# Designing a nanobody against a DUF2007 protein

The target is a DUF2007 domain-containing protein from Alphaproteobacteria, possibly just one domain of it. Its site combines two helical stretches, one acidic at its end, with neighbouring loop residues.

Target sequence: MECLVKTTDPVRLTLLQSLLDDAHIPHVVFDQHMAALEAGIGAFPRRVMVGPGWLRPARNLLRDEGQLYDD

Starting nanobody: QVQLQESGGGLVQPGGSLRLSCAASGRSLSDYAVSWFRQAPGKEREFVATASDRRGYTFYADSVQGRFTVSRDNAKNTVYLQMNSLKPEDTAVYYCAISLKDGSGRWIVYWGQGTQVTVSS

Here is the predicted structure of the unmutated complex.
Amino acid sequence: MECLVKTTDPVRLTLLQSLLDDAHIPHVVFDQHMAALEAGIGAFPRRVMVGPGWLRPARNLLRDEGQLYDD
Amino acid sequence: QVQLQESGGGLVQPGGSLRLSCAASGRSLSDYAVSWFRQAPGKEREFVATASDRRGYTFYADSVQGRFTVSRDNAKNTVYLQMNSLKPEDTAVYYCAISLKDGSGRWIVYWGQGTQVTVSS
């Protein structure tokens, strides 16, 4: 698994997952449990991880959608 | 359940061309991205190209950009990889794959069996 992008914003996380789902890019979100425990602090990012070999198409998709950045 | 079968591999001289086919059964490819990967001996499997029907995007690895072209024929439930200007570095087993989410939200990737491409003088 390779890290595509990090976000502390749960609304943005939903958008990112929707974009990847529509493009059929296999992905999983890491650190959701730790982020849920730190709700209200906003310090712990969630990592959107992509399947082996999908990093390049995923980055290109996010770049085209203006989403290739961490927050 | 999906079965994918690649074909069209072979032995070709540098500068030559081959067209690979990825035929599917059990599921229509029209709603899915179909990806091509390759694996050379002693190397990790690497991304080659994706044919996406939903967004109209095609994506190519830098090493094949301008030389390889993906296309699909939904009536035949088949995706093609046209490989031109082949180099010895393109020698590998080529795989096609599709990915989808199951009912539990987990991603499943279906792989073909692979077809050998050998580029040598």

Numbering runs sequentially along each chain, not by an antibody scheme, and substitutions are always in the binder. Every structure and effect reported here comes from computer prediction rather than measurement. The parent sequence is the best design so far.

## Trial 1: tyrosine 32 to alanine, alanine 33 to glycine, threonine 58 to isoleucine

In CDR1, Tyr32 rests against target His24, while Ala33 grazes target Ala23 and His24. CDR2's Thr58 makes no lasting contact. Are these substitutions a good idea for binding?

Result: Yes, predicted affinity rises, and this becomes the parent sequence. Both smaller residues only brush target His24, but binder Asp31 gains a hydrogen bond to it, and binder Ser52 gains one to the target's Asp22 backbone. Removing bulk may allow a closer fit, though no single substitution can be credited.

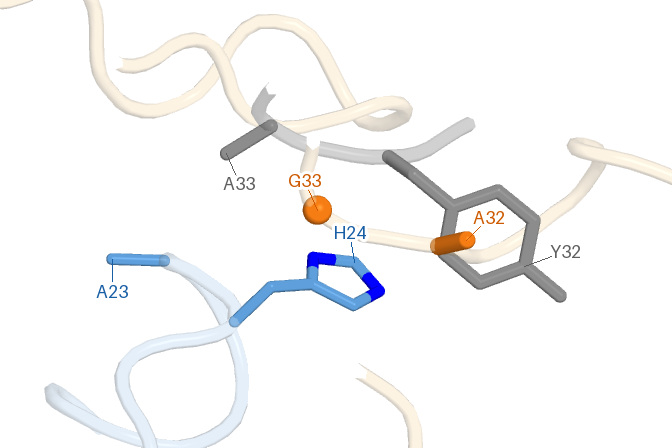
Tyrosine 32 to alanine and alanine 33 to glycine beside target Ala23 and His24, with old side chains gray, new ones orange and target residues blue. In every panel, a dashed line is a polar contact in that particular model; the text counts only contacts that most of the models share.

## Trial 2: serine 52 to arginine, phenylalanine 59 to tryptophan

In CDR2, Ser52 hydrogen-bonds to target Asp22 and His24; Phe59 lies against target Arg56, Pro57 and Asn60. If the parent sequence acquires both substitutions, which way does binding move?

Result: Downward, the prediction suggests. Arg52 finds no stable partner, and Trp59 shifts to target Ala23, Asn60 and Leu61. Losing serine's short-range hydrogen bonds may contribute.

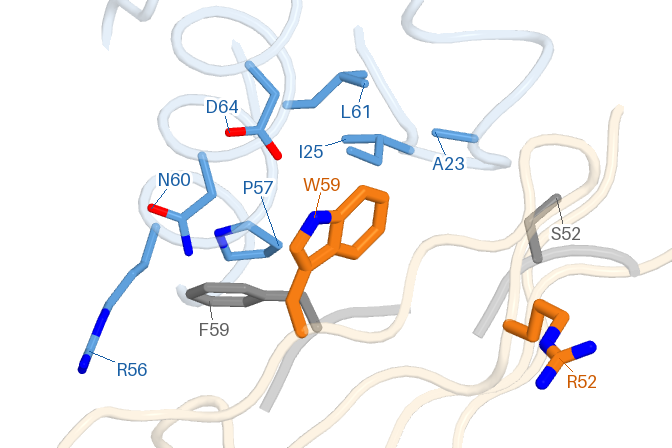
Serine 52 to arginine and phenylalanine 59 to tryptophan, with target Ala23, Pro57 and Asn60.

## Trial 3: serine 35 to leucine

CDR1's Ser35 just reaches target Trp54. Does the variant hold the target more tightly?

Result: Seemingly not; its predicted grip loosens. Leu35 meets target Trp54, but binder framework residue Phe37 loses that ring, suggesting that the added bulk displaces a useful contact.

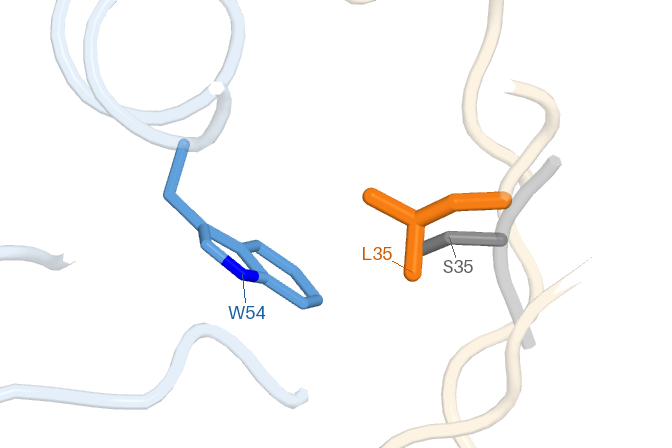
Serine 35 to leucine beside target Trp54.

## Trial 4: glycine 33 to aspartate, tyrosine 57 to glutamine, serine 99 to leucine

Gly33 skims target His24. CDR2's Tyr57 touches target Ala23 and Leu61 and hydrogen-bonds to Pro57 and Asn60. CDR3's Ser99 bonds to the target's His24 backbone. Before ordering this variant, should we expect better or worse binding?

Result: Far worse, by prediction. No reliable bound arrangement emerges, so contacts cannot identify the cause.

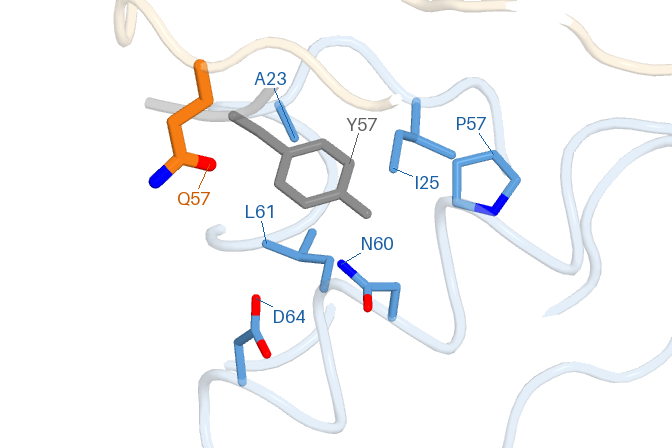
Tyrosine 57 to glutamine, overlaid on the earlier pose, with target Ala23, Pro57, Asn60 and Leu61.

## Trial 5: aspartate 53 to tryptophan, glycine 103 to tyrosine

CDR2's Asp53 grazes target His24; CDR3's Gly103 has no regular partner. How does binding shift, if at all?

Result: It shifts upward in the model, giving a new parent sequence. Neither new ring makes steady target contact, so the benefit is presumably indirect. Binder Ser35 gains a hydrogen bond to target Trp54, and binder Thr50 reaches target Pro57.

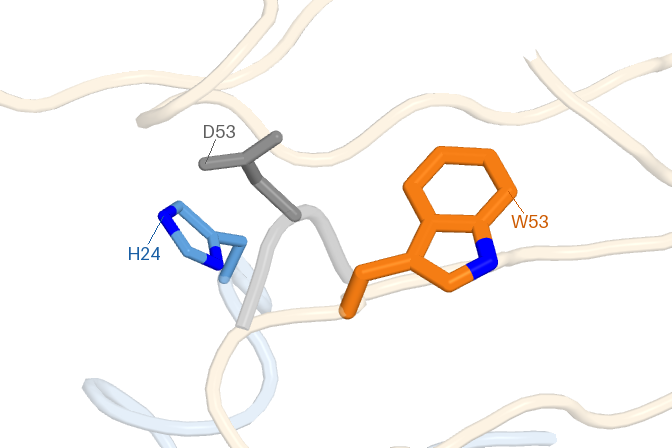
Aspartate 53 to tryptophan near target His24.

## Trial 6: alanine 32 to valine, arginine 55 to proline

Ala32 brushes target His24, while CDR2's Arg55 forms a salt bridge with target Asp22. Is this pair a good idea?

Result: No, predicted binding drops sharply. Val32 presses against target His24, but Pro55 makes no lasting contact, and binder Ser52 loses its bond to target Asp22. Proline removes a positive charge and may distort the loop.

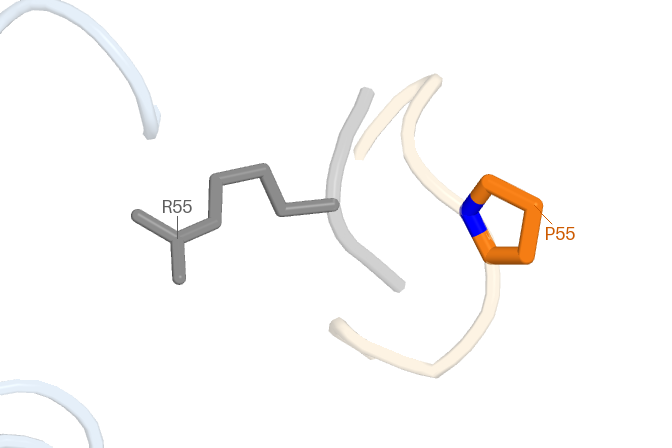
Arginine 55 to proline, with the old binder overlaid on the new pose and no target residue near enough to draw.

## Trial 7: threonine 50 to phenylalanine, lysine 101 to tyrosine

CDR2's Thr50 touches target Pro57; CDR3's Lys101 pairs with target Asp21. Where would these substitutions take binding?

Result: Most likely downward, according to the model. Phe50 adds contacts with target Ile25 and Trp54, but Tyr101 disengages. The lost salt bridge may outweigh the extra packing, or the phenylalanine may itself crowd the site.

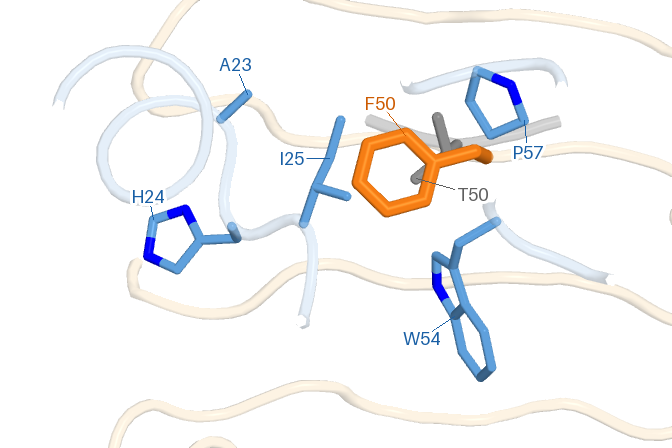
Threonine 50 to phenylalanine among target Ile25, Trp54 and Pro57.

## Trial 8: serine 35 to glycine

Ser35 now touches and hydrogen-bonds to target Trp54. Does glycine give a tighter hold?

Result: Seemingly yes; predicted binding improves, and this becomes the parent sequence. Gly35 has no steady contact, and target Trp54 trades binder Val109 and Trp111 for Thr50. Given leucine's result, room for the ring appears more valuable than a contact here.

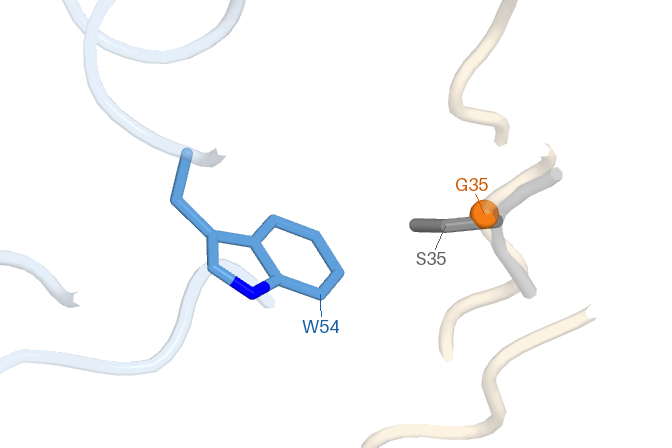
Serine 35 to glycine beside target Trp54.

## Trial 9: arginine 54 to histidine, tyrosine 57 to threonine, phenylalanine 59 to tyrosine

CDR2's Arg54 salt-bridges target Asp22 and hydrogen-bonds to His24. Tyr57 covers target Asp22, Ala23 and Leu61 and bonds to Glu65. Phe59 covers target Pro57, Asn60 and Leu61. Should this variant bind better or worse?

Result: Much worse, as modelled. His54 and Thr57 scarcely reach the target, while Tyr59 trades target Pro57 for a hydrogen bond to Asp64. One new bond probably cannot offset those losses.

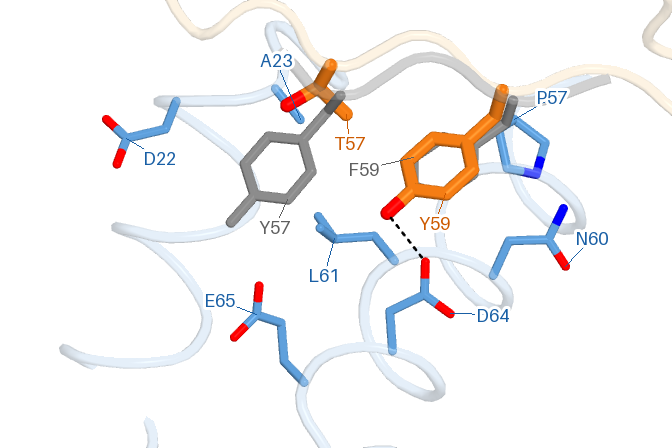
Tyrosine 57 to threonine and phenylalanine 59 to tyrosine, with target Ala23, Pro57, Leu61 and Asp64.

## Trial 10: phenylalanine 59 to tryptophan

Phe59 sits against target Pro57, Asn60 and Leu61. Does this substitution alone shift binding?

Result: Predicted binding shifts downward. Trp59 keeps target Asn60 and Leu61 but loses Pro57, suggesting that the smaller ring fits this helix better.

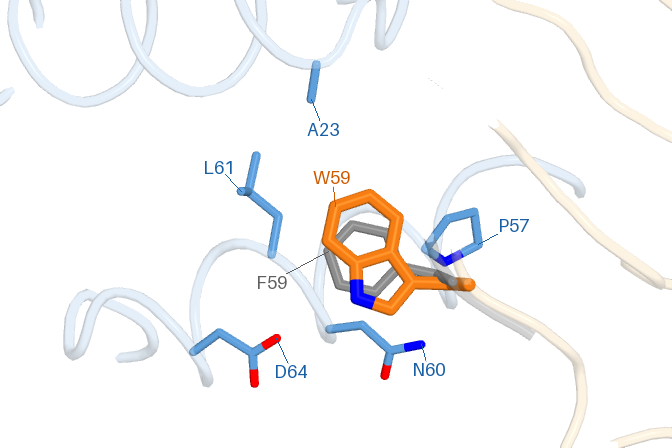
Phenylalanine 59 to tryptophan beside target Pro57, Asn60 and Leu61.

## Trial 11: arginine 54 to serine, tyrosine 57 to arginine

Arg54 engages target Asp22 and His24; Tyr57 reaches from target Asp22 to Glu65. Good idea or bad for binding?

Result: Bad, in that predicted binding drops. Arg57 salt-bridges target Glu65, but Ser54 only grazes His24 and both positions lose Asp22. The new charge pair apparently cannot replace those contacts.

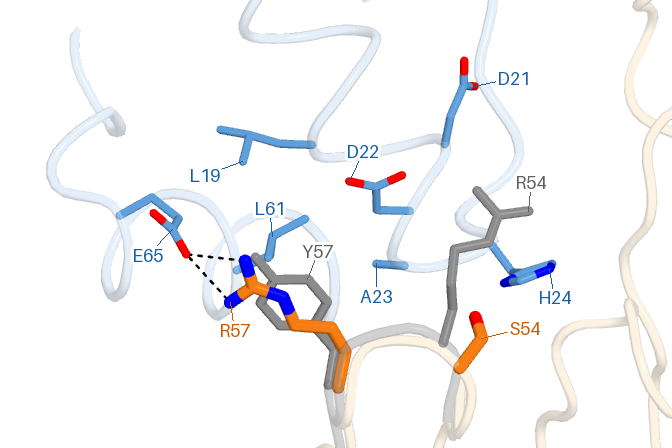
Arginine 54 to serine and tyrosine 57 to arginine, with target Asp22, His24 and Glu65.

## Trial 12: serine 28 to threonine, alanine 32 to aspartate, isoleucine 108 to tyrosine

Ala32 skims target His24; CDR1's Ser28 and CDR3's Ile108 lack steady contacts. In which direction would binding move?

Result: Downward, the model suggests. The substituted positions touch the target much as before, yet binder Asp31 and Arg54 lose hydrogen bonds to target His24. Asp32's charge may disturb these neighbours.

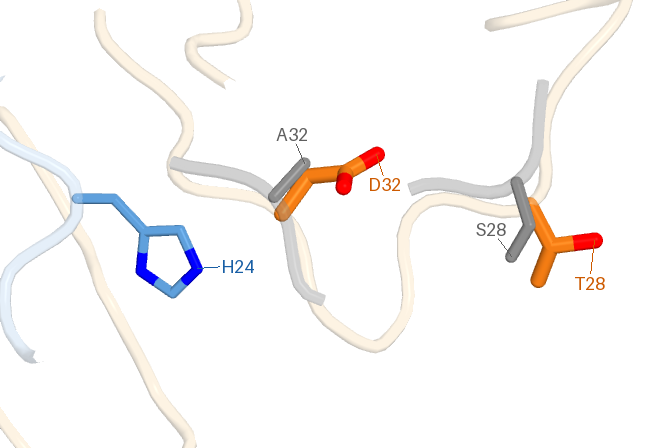
Serine 28 to threonine and alanine 32 to aspartate, with target His24.

## Trial 13: glycine 33 to glutamate

Gly33 lightly contacts target His24. Does glutamate tighten the grip?

Result: Seemingly not; the predicted grip loosens drastically, with no dependable pose. This substitution suffices on its own, probably because the side chain lacks room, perhaps also because target Asp21 and Asp22 repel it.

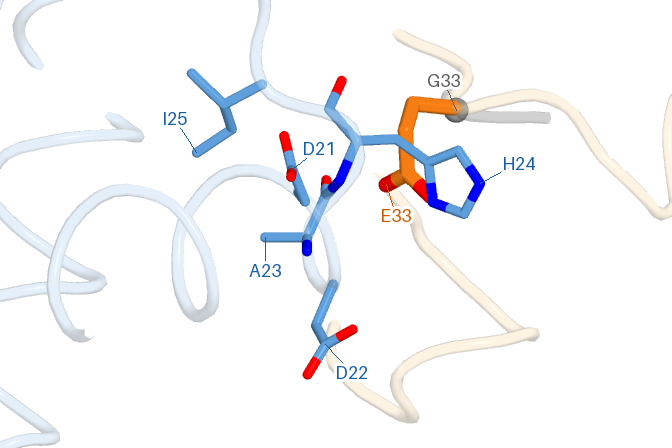
Glycine 33 to glutamate, overlaid on the earlier pose, with target Asp21 through Ile25.

## Trial 14: threonine 50 to phenylalanine, lysine 101 to arginine

Thr50 touches target Trp54 and Pro57; Lys101 lies along target Asp21 in a salt bridge. Is this variant worth ordering for tighter binding?

Result: No, predicted binding is far worse. Arg101 preserves the salt bridge, but Phe50 leaves target Pro57 for Ala23, His24 and Ile25, and binder Trp107 loses its hydrogen bond to target Asp21. Crowding by phenylalanine would fit both this and trial 7, though neither isolates it.

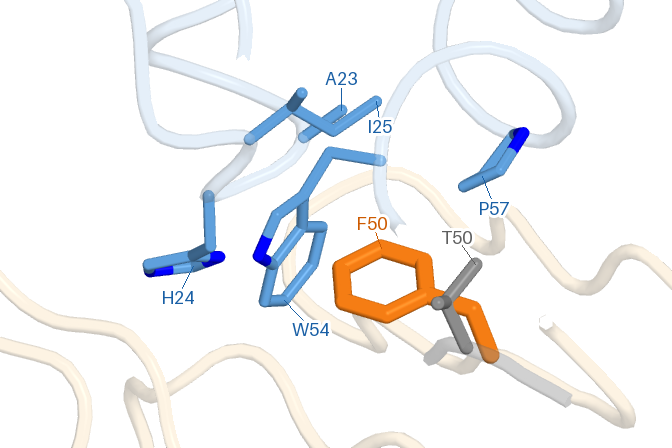
Threonine 50 to phenylalanine among target Ala23, His24, Ile25, Trp54 and Pro57.

## Trial 15: aspartate 31 to lysine, arginine 54 to leucine, phenylalanine 59 to arginine

CDR1's Asp31 and Arg54 both hydrogen-bond to target His24, Arg54 also pairs with target Asp22, and Phe59 covers the helix at target Pro57. How does binding shift?

Result: Steeply downward, by prediction. Lys31 retains only its backbone bond, Leu54 loses the salt bridge, and Arg59 exchanges packing for a bridge to target Asp64. The combined losses likely dominate.

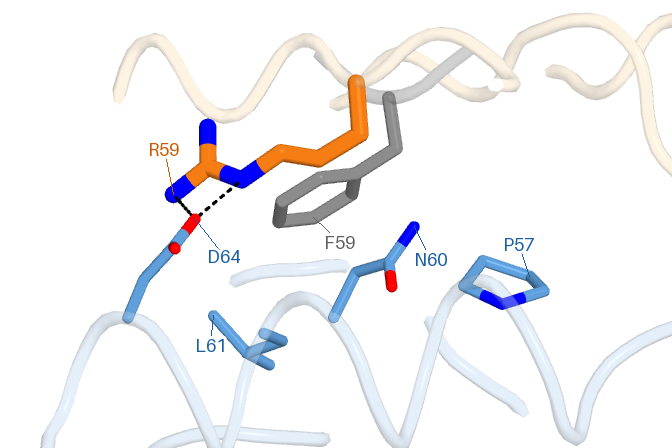
Phenylalanine 59 to arginine beside target Pro57, Asn60, Leu61 and Asp64.

## Trial 16: serine 52 to histidine, arginine 54 to lysine, arginine 55 to leucine

Ser52 and Arg54 hydrogen-bond to target His24, and both arginines salt-bridge target Asp22. Is this combination a good idea?

Result: No, computed binding falls heavily. Lys54 keeps its bridge, Leu55 cannot, and His52 moves to target Ala23 and Ile25. Binder positions 31, 52 and 54 all lose hydrogen bonds to target His24, a plausible cause.

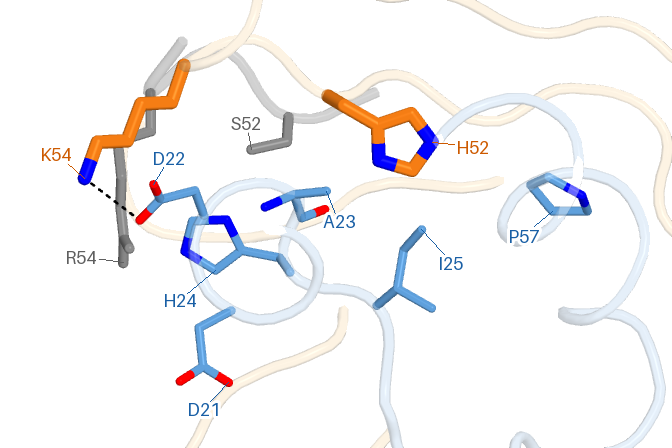
Serine 52 to histidine and arginine 54 to lysine, with target Asp22 through Ile25.

## Trial 17: glycine 33 to glutamine, arginine 54 to asparagine

Gly33 grazes target His24, while Arg54 grips both it and target Asp22. Which way would binding go?

Result: Far downward in the model, without a credible pose. Glutamine is neutral, so size may be the problem at position 33, although losing Arg54 clouds that inference.

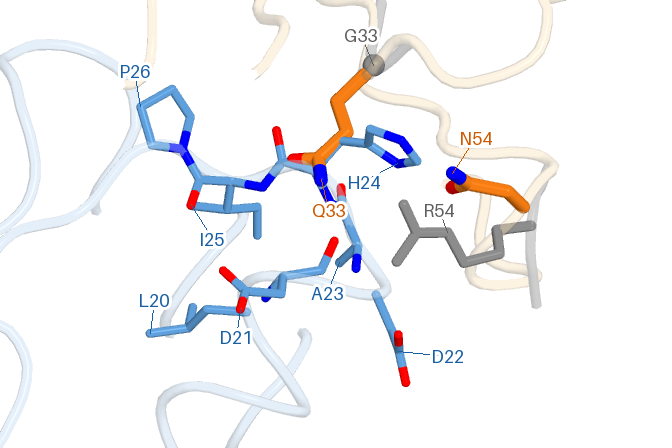
Glycine 33 to glutamine and arginine 54 to asparagine, overlaid on the earlier pose, with target Asp22 and His24.

## Trial 18: glycine 33 to asparagine, phenylalanine 59 to leucine

Gly33 sits at the edge of target His24, and Phe59 against target Pro57, Asn60 and Leu61. Does this variant hold on more tightly?

Result: Seemingly not; predicted binding is far weaker and the pose is uncertain. Leu59 may contribute, but every replacement of Gly33 accompanies this outcome, pointing to limited space there.

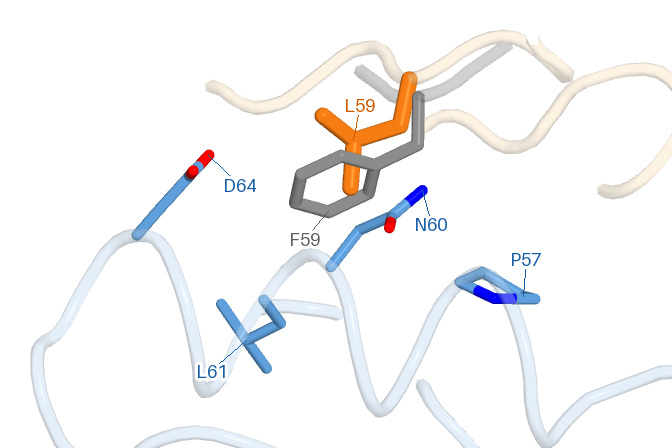
Phenylalanine 59 to leucine, overlaid on the earlier pose, with target Pro57, Asn60 and Leu61.

## What this target wants

The best design comes from trial 8 and also carries the substitutions of trials 1 and 5. It has a confidently modelled interface and is predicted to bind far better than the starting nanobody.

Final sequence: QVQLQESGGGLVQPGGSLRLSCAASGRSLSDAGVGWFRQAPGKEREFVATASWRRGYIFYADSVQGRFTVSRDNAKNTVYLQMNSLKPEDTAVYYCAISLKDYSGRWIVYWGQGTQVTVSS

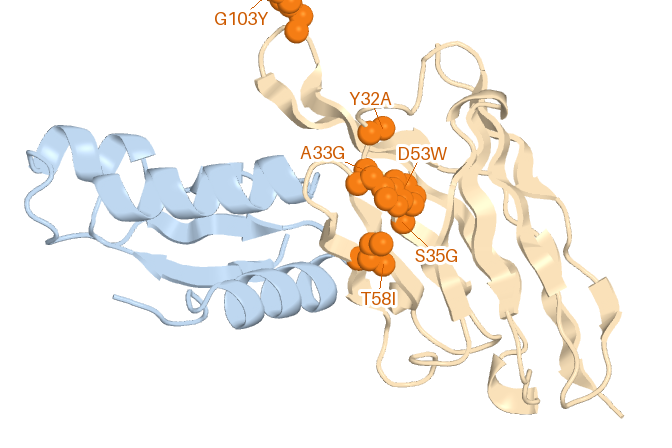
The final complex, with the target pale blue, the binder pale orange and side chains that differ from the start as orange spheres.

The predictions favor positive binder residues facing the target's acids: Arg54 and Arg55 at Asp22, and Lys101 at Asp21. Target His24 takes hydrogen bonds from binder Asp31, Ser52, Arg54 and Ser99, while binder Trp107 lies along that loop. Binder Tyr57 and Phe59 supply aromatic packing around target Ala23, Pro57 and Leu61, and framework Phe37 and Phe47 cover target Trp54 and Pro57. Many of these preferences rest on combined substitutions or on contacts alone.

The predictions also favor space: glycine at binder positions 33 and 35, and probably small residues at 32, 50 and 52. They disfavor adding bulk there, enlarging Phe59, or giving up the contacts at target Asp22 and His24 for new ones at Asp64 or Glu65.